Mutating a nanobody against a Desulfobacteraceae nucleotidyltransferase

The target is a nucleotidyltransferase, or possibly one domain of it, from unclassified Desulfobacteraceae: MKRFLQKNREKILQLAYKHGASDVRVFDNPNPDHQNQIGFLVNLDQGRTLLDQGGLLMDLQELLNCEVYVFTEKGLKDDYRKRILKQAVVL

The starting binder is a nanobody (VHH): QVQLVESGGALVQPGGSLRLSCAASGFTDTPVLSRWYRQAPGKEREWVAGMLAEGGRTSYEDSVKGRFTISRDDARNTVYLQMNSLKPEDTAVYYCNVWDPDDYWGQGTQVTVSS

The site centres on a target helix running from L50 to E62. It presents hydrophobic L50, L51, L57 and M58 around G54 and G55, followed by polar D59, Q61 and E62. A neighbouring target strand carries E67 and Y69.

Residues are numbered sequentially along each chain, not by an antibody scheme. Every structure, contact and effect on binding here is computed rather than measured. Each candidate is made from, and compared with, the working design, meaning the best one so far.

1. Problem: Tag the M51V candidate as better, worse or tied. Solution: Better, by prediction. This CDR2 position only grazes target M58, whether it holds methionine or the shorter, branched valine. Binder R57 loses its salt bridge to target E62, and binder D103 its hydrogen bond to target Y69, so the contacts do not explain the gain. M51V enters the working design.

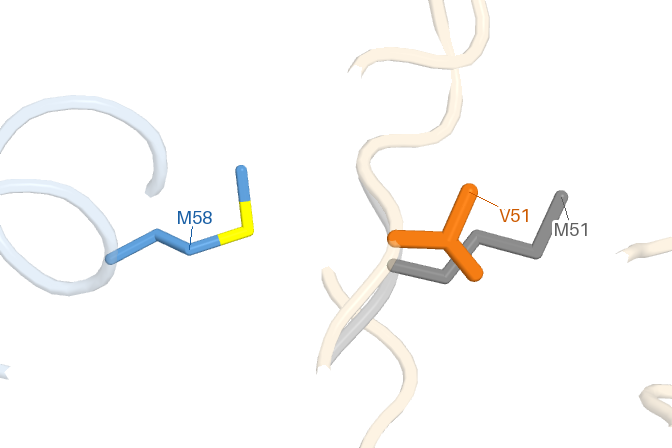
M51V beside target M58, with the old side chain in gray, the new one in orange and the target in blue. Only one of the repeated predictions is pictured each time, with dashes for its possible hydrogen bonds; the discussion ignores those that don't recur across predictions.

2. Problem: Could L33T+R35E cost the binder some of its grip? Solution: Yes, the predicted grip loosens greatly, and no reliable pose emerges. In the working design's CDR1, L33 rests against target L57 and M58, while R35 hydrogen-bonds to target Q61. Threonine offers less hydrophobic surface and glutamate reverses a charge, so either may be responsible. Neither is kept.

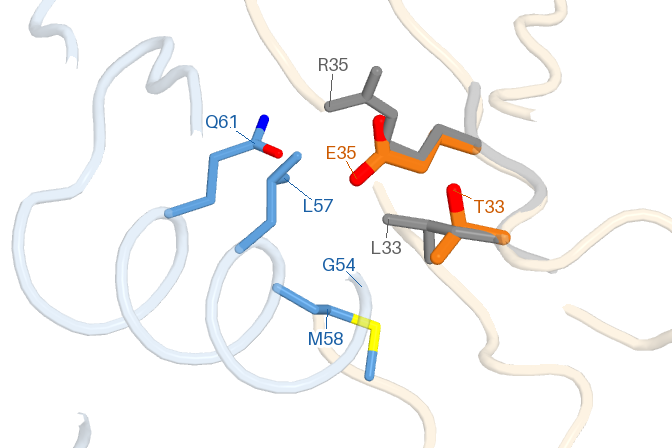
L33T+R35E laid onto the earlier pose, with target G54, L57, M58 and Q61.

3. Problem: Would G50I+T58V+D103V make a stronger or a weaker binder? Solution: Weaker, the prediction suggests. In CDR2, I50 presses against target M58, which V58 only skims. In CDR3, V103 gives up a faint contact with target Y69. Binder R35, W47 and L52 lose contacts with target Q61, E62 and G55 respectively, perhaps because added bulk displaces them. The working design stands.

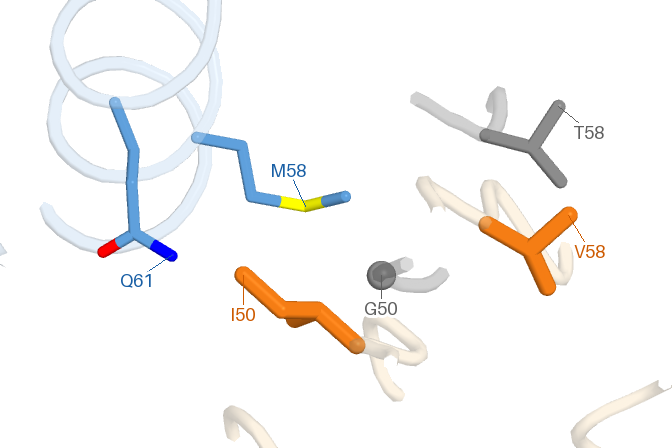
G50I+T58V with target M58 and Q61.

4. Problem: Is L33Y+V51M+P101F better, worse or a tie? Solution: Far worse, as modelled, with no dependable placement on the target. Aromatic rings replace binder L33, which meets target L57 and M58, and CDR3 residue P101, which meets target L50. They may be too large for these spots, but V51M also undoes the earlier gain, so the causes cannot be separated.

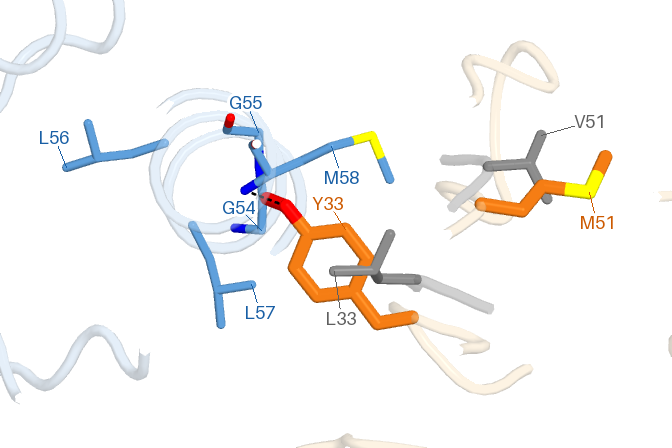
L33Y+V51M with target G54, G55, L56, L57 and M58.

5. Problem: Could L33E loosen the binder's hold? Solution: Yes, the predicted hold loosens sharply, leaving no credible pose. This single mutation isolates binder position 33. Leucine suits the oily side chains of target L57 and M58, whereas glutamate would probably have to bury a charge there without a partner. Leucine stays.

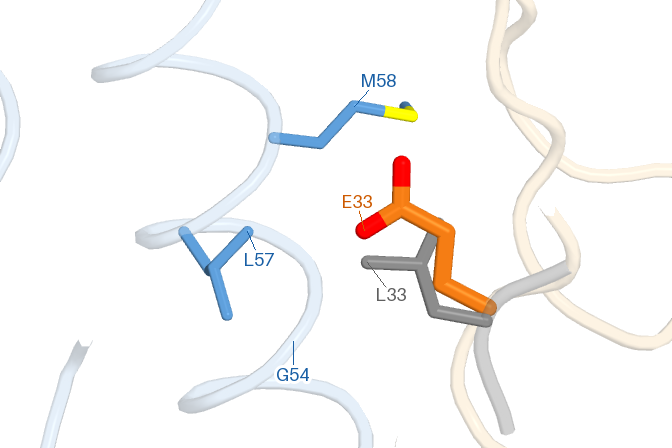
L33E laid onto the earlier pose, with target G54, L57 and M58.

6. Problem: Would G50T+E54D+S59N be a stronger or a weaker candidate? Solution: Weaker, by prediction. Within CDR2, T50 leans on target M58 and D54 still meets target L51. Binder N59 exchanges serine's packing against target M58 and E62 for a hydrogen bond to the M58 backbone. Binder L52 again leaves target G55, hinting that a side chain at position 50 disturbs the loop's fit. The set is dropped.

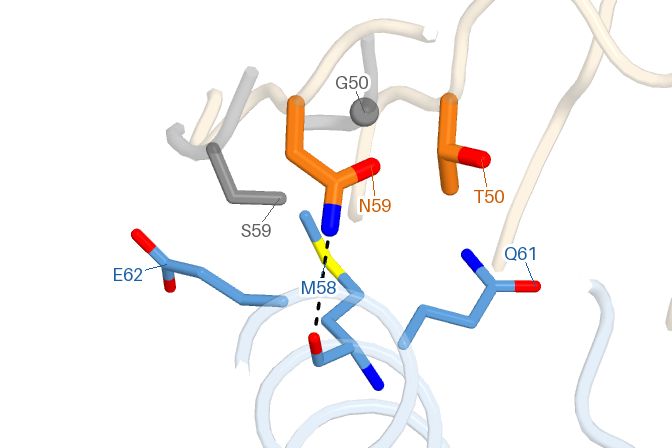
S59N+G50T with target M58, Q61 and E62.

7. Problem: Label R35G+E54F+S59R as better, worse or tied. Solution: Far worse in the prediction, which finds no convincing pose. Beforehand, binder R35 hydrogen-bonds to target Q61, binder E54 touches target L51, and binder S59 lies against target M58 and E62. Removing one side chain while enlarging two others may upset the fit, but no single mutation can be blamed.

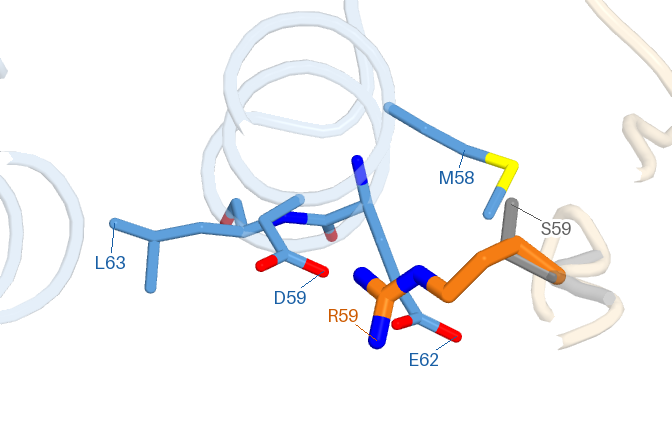
S59R laid onto the earlier pose, with target M58, D59, E62 and L63.

8. Problem: Could V51L+E54G+S59L cost the binder some grip? Solution: No, the predicted grip stays about as before. Binder L51 and G54 make no lasting target contact, while binder L59 settles against target Q61 and E62. Binder R57 regains its salt bridge to target E62, and binder R35 loses its hydrogen bond to target Q61. Gains and losses may cancel, and the working design is unchanged.

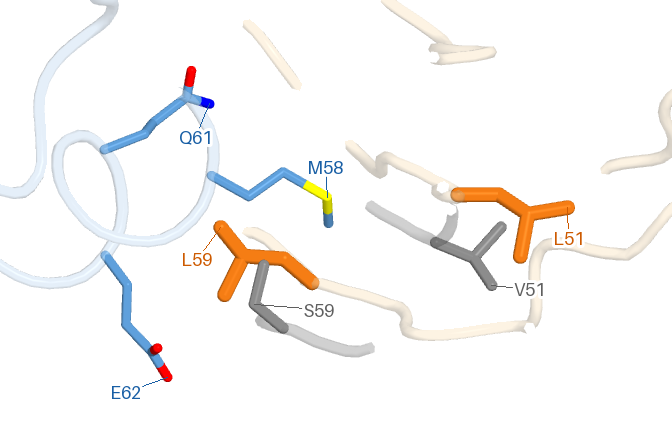
S59L+V51L with target M58, Q61 and E62.

9. Problem: Would E54D+R57D+T58Y bind more strongly or more weakly? Solution: Much more weakly, as computed, without a trustworthy pose. Although near target K18, binder R57 pairs with target D59, lies along M58 and hydrogen-bonds to the G55 backbone. Aspartate would put a negative charge near that acidic partner. Repulsion is plausible, though the other two CDR2 mutations may contribute.

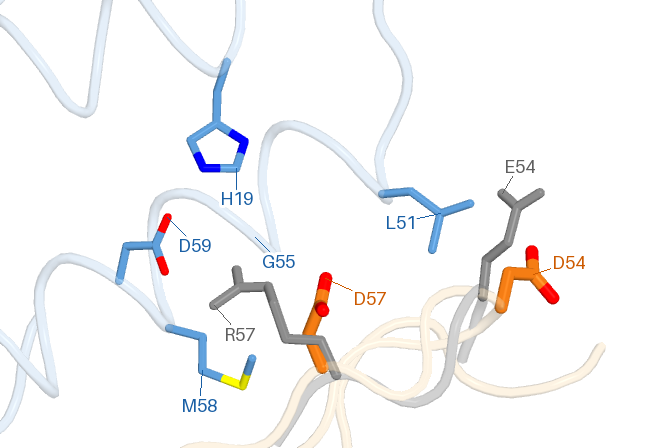
R57D+E54D laid onto the earlier pose, with target H19, L51, G55, M58 and D59.

10. Problem: Tag L33G+A53R+P101R as better, worse or tied. Solution: Far worse, by prediction, and the pose is unresolved. Glycine removes the binder leucine that covers target L57 and M58. The arginines bring charge to positions beside target L51 and L50. All three mutations seem poorly matched to this hydrophobic patch, though their shares of the loss are unknown.

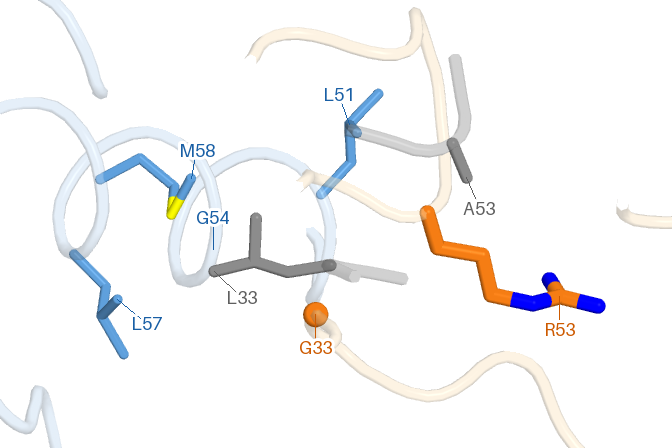
L33G+A53R with target L51, G54, L57 and M58.

11. Problem: Could W99T weaken the binder's grip? Solution: Yes, the modelled grip loosens greatly, and no reliable arrangement is found. In CDR3, W99 covers target Q53, G54 and L57. Because glycine has no side chain, a broad ring can lie close to the helix there. Threonine is probably too small to fill that space.

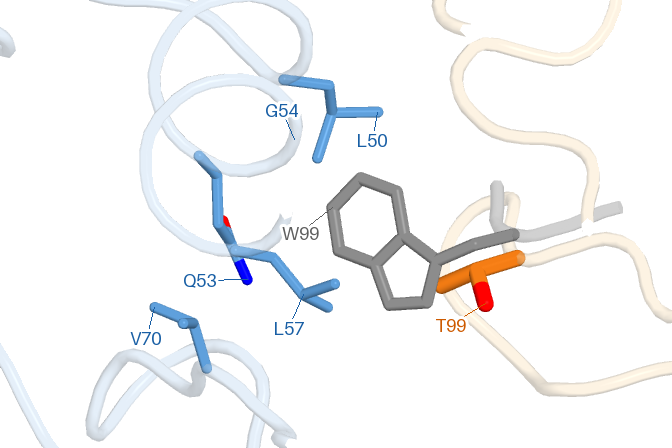
W99T with target L50, Q53, G54, L57 and V70.

12. Problem: Would G50E+T58N be a stronger or a weaker candidate? Solution: Far weaker, the prediction suggests, with no settled pose. Both original CDR2 residues only brush target M58, so there is little direct contact to lose. Glutamate may force bulk and charge into a tight space, although an effect of T58N cannot be excluded.

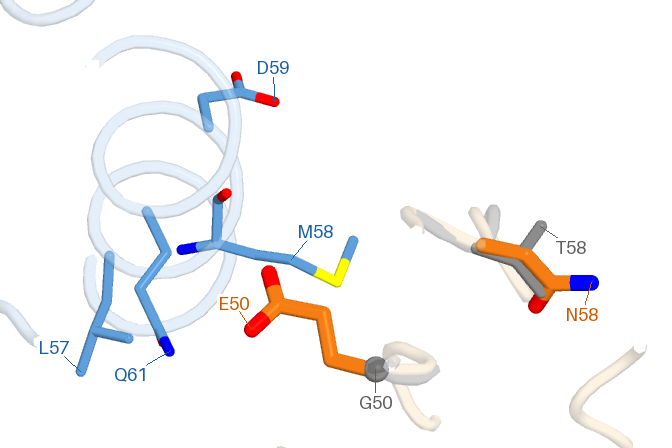
G50E+T58N laid onto the earlier pose, with target L57, M58, D59 and Q61.

13. Problem: Is G50V better, worse or a tie? Solution: Far worse, as computed. Valine gains packing against target M58, but binder W47, L52 and S59 lose theirs against target E62, G55 and M58 respectively. Glycine probably lets its neighbours sit close to the helix. That fits the losses in the candidates carrying isoleucine, threonine or glutamate here, though size alone does not explain their severity. Glycine stays.

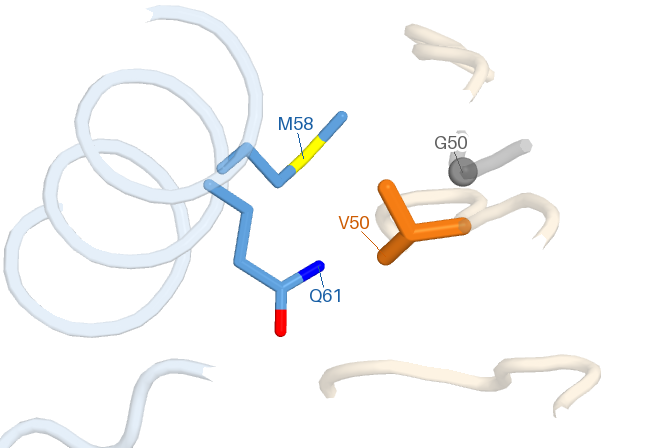
G50V with target M58 and Q61.

14. Problem: Could L52I+D103M cost the binder some of its hold? Solution: No, the predicted hold tightens. In CDR2, I52 keeps contact with target G54 and M58 but not G55. In CDR3, M103 grazes target Y69, as aspartate does. The backbone of binder Y60 gains a hydrogen bond to target E62, which may reflect a better seating of CDR2. Neither mutation is isolated, and both join the working design.

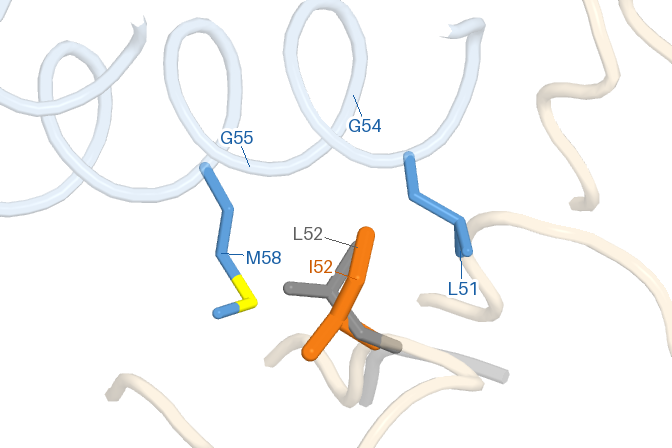
L52I with target L51, G54, G55 and M58.

15. Problem: Would R35V+S59R+D100T make a stronger or a weaker binder? Solution: Stronger, by prediction. Binder R59 keeps the packing against target M58 and E62 and adds a salt bridge to E62. Binder V35 gives up arginine's hydrogen bond to target Q61, and CDR3 position 100 still only skims target L50. In the framework, Y37 trades hydrogen bonds with target Q61 and E67 for one to the C66 backbone. Binder R45 gains a salt bridge to target E67, while binder Y60 loses its bond to target E62. Better charge pairing may explain the gain, but S59R also appears in candidate 7, so context matters. All three mutations are carried forward.

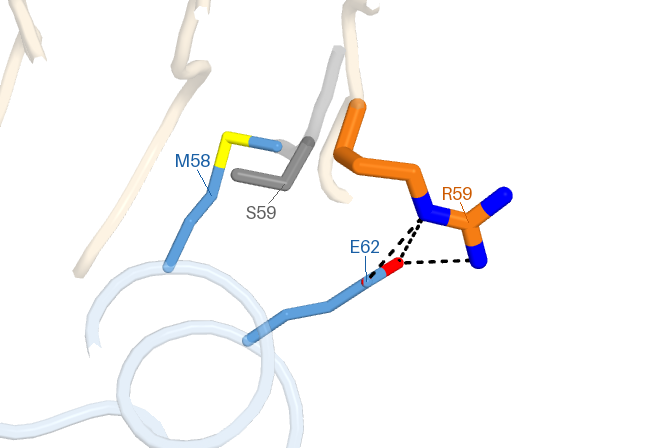
S59R with target M58 and E62.

16. Problem: Label W99Q as better, worse or tied. Solution: Far worse, as modelled. Where tryptophan covers target Q53, G54 and L57, glutamine makes only glancing contact with L57 and Y69. The binder shifts, and its Y37 and W47 lose hydrogen bonds to target C66 and Q61. A flexible polar side chain apparently cannot replace the ring, so tryptophan stays.

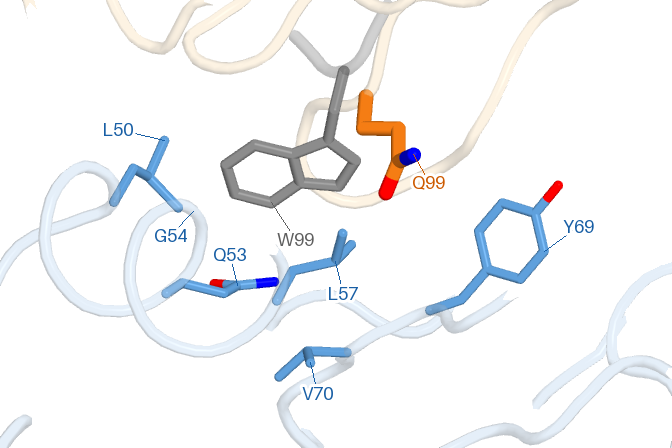
W99Q with target L50, Q53, G54, L57, Y69 and V70.

17. Problem: Could I52H+R57F+D102V loosen the binder's grip? Solution: Yes, the predicted grip loosens greatly. Binder H52 hydrogen-bonds to the backbone of target L51 and G55 but leaves M58. Binder F57 still meets target M58, yet the salt bridges from binder R57 to target D59 and from binder D102 to target K77 both vanish. New contacts, including a bridge from binder R59 to target D59, seem not to compensate.

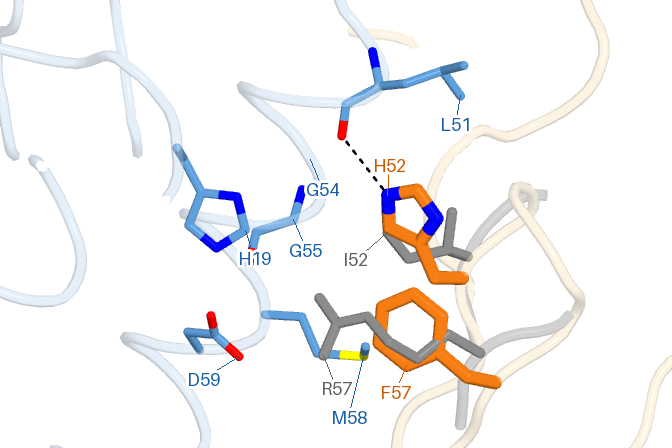
I52H+R57F with target H19, L51, G54, G55, M58 and D59.

18. Problem: Would W99N be a stronger or a weaker candidate? Solution: Far weaker, as computed. Asparagine leaves the helix for target Y69 and the pose moves, so binder V32 and L33 lose target L51 and M58. Binder T28 and D29 reach target K77, without rescuing the result. Together with the threonine and glutamine candidates, this suggests that W99 anchors the binder.

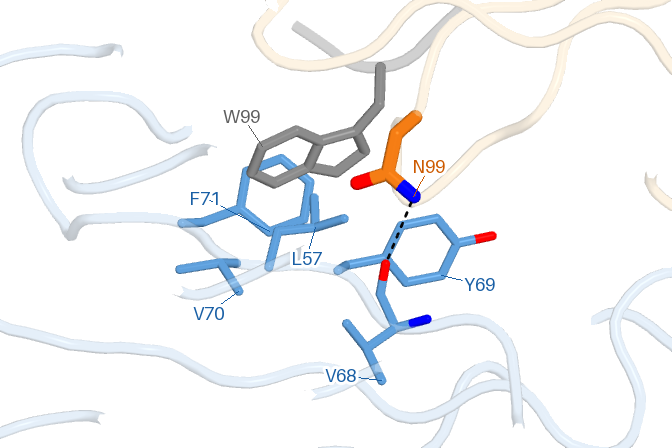
W99N, with the old binder laid onto the new pose, beside target L57, V68, Y69, V70 and F71.

19. Problem: Tag V32Y+M103Y as better, worse or tied. Solution: Worse, by prediction. In CDR1, Y32 keeps target L50 but exchanges L51 for G54. Binder Y103 retains the packing that methionine now makes against target Y69 and adds F71. However, binder Y37 loses target C66, and binder R45 its salt bridge to target E67. The larger rings may nudge the framework out of place. Neither is kept.

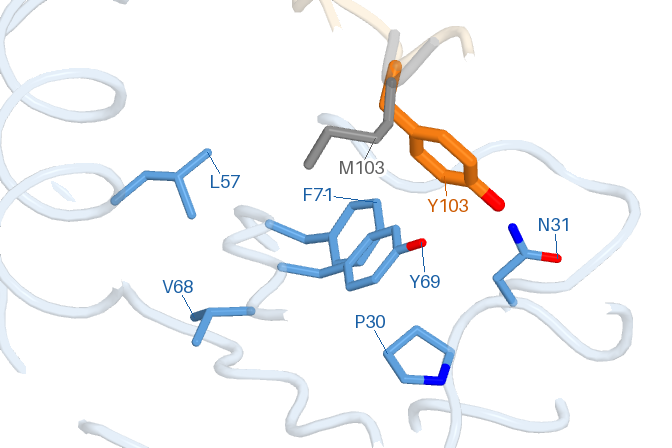
M103Y with target P30, N31, L57, V68, Y69 and F71.

The best design overall is candidate 15, carrying R35V+M51V+L52I+S59R+D100T+D103M: QVQLVESGGALVQPGGSLRLSCAASGFTDTPVLSVWYRQAPGKEREWVAGVIAEGGRTRYEDSVKGRFTISRDDARNTVYLQMNSLKPEDTAVYYCNVWTPDMYWGQGTQVTVSS

It is predicted to be a far better binder than the starting design, and its interface is modelled with confidence.

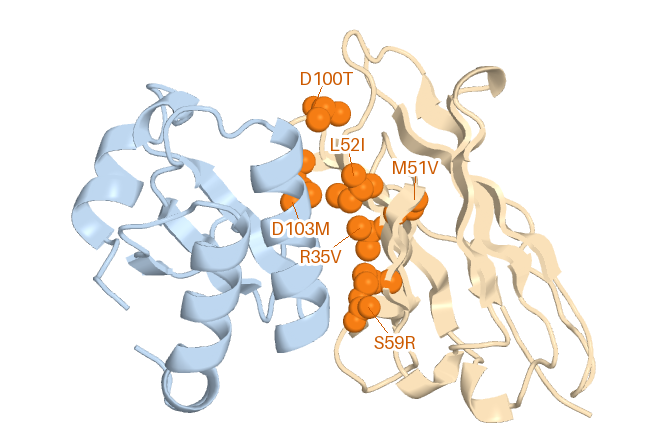
The whole final complex, with the target in pale blue, the binder in pale orange and side chains that differ from the start as orange spheres.

The predictions favor a binder that covers the target helix with closely fitted hydrophobic side chains. The clearest cases are the large ring of binder W99, over target Q53, G54 and L57, and binder L33, against target L57 and M58. Binder V32, I52 and P101 extend this patch, while glycine at binder position 50 appears to leave room for close approach.

Around that core, the favored design pairs charges: binder R57 with target D59, binder R59 with target E62, binder R45 with target E67, and binder D102 with target K77. Framework Y37 and W47 add hydrogen bonds. These roles are less certain, since no single mutation isolates them.

The predictions argue against smaller polar residues at binder position 99, a negative charge at 33 and a side chain at 50. On evidence from combined mutations only, they also discourage other replacements of binder L33, removal of the charges at 57 and 102, and bulky residues at 32 or 101.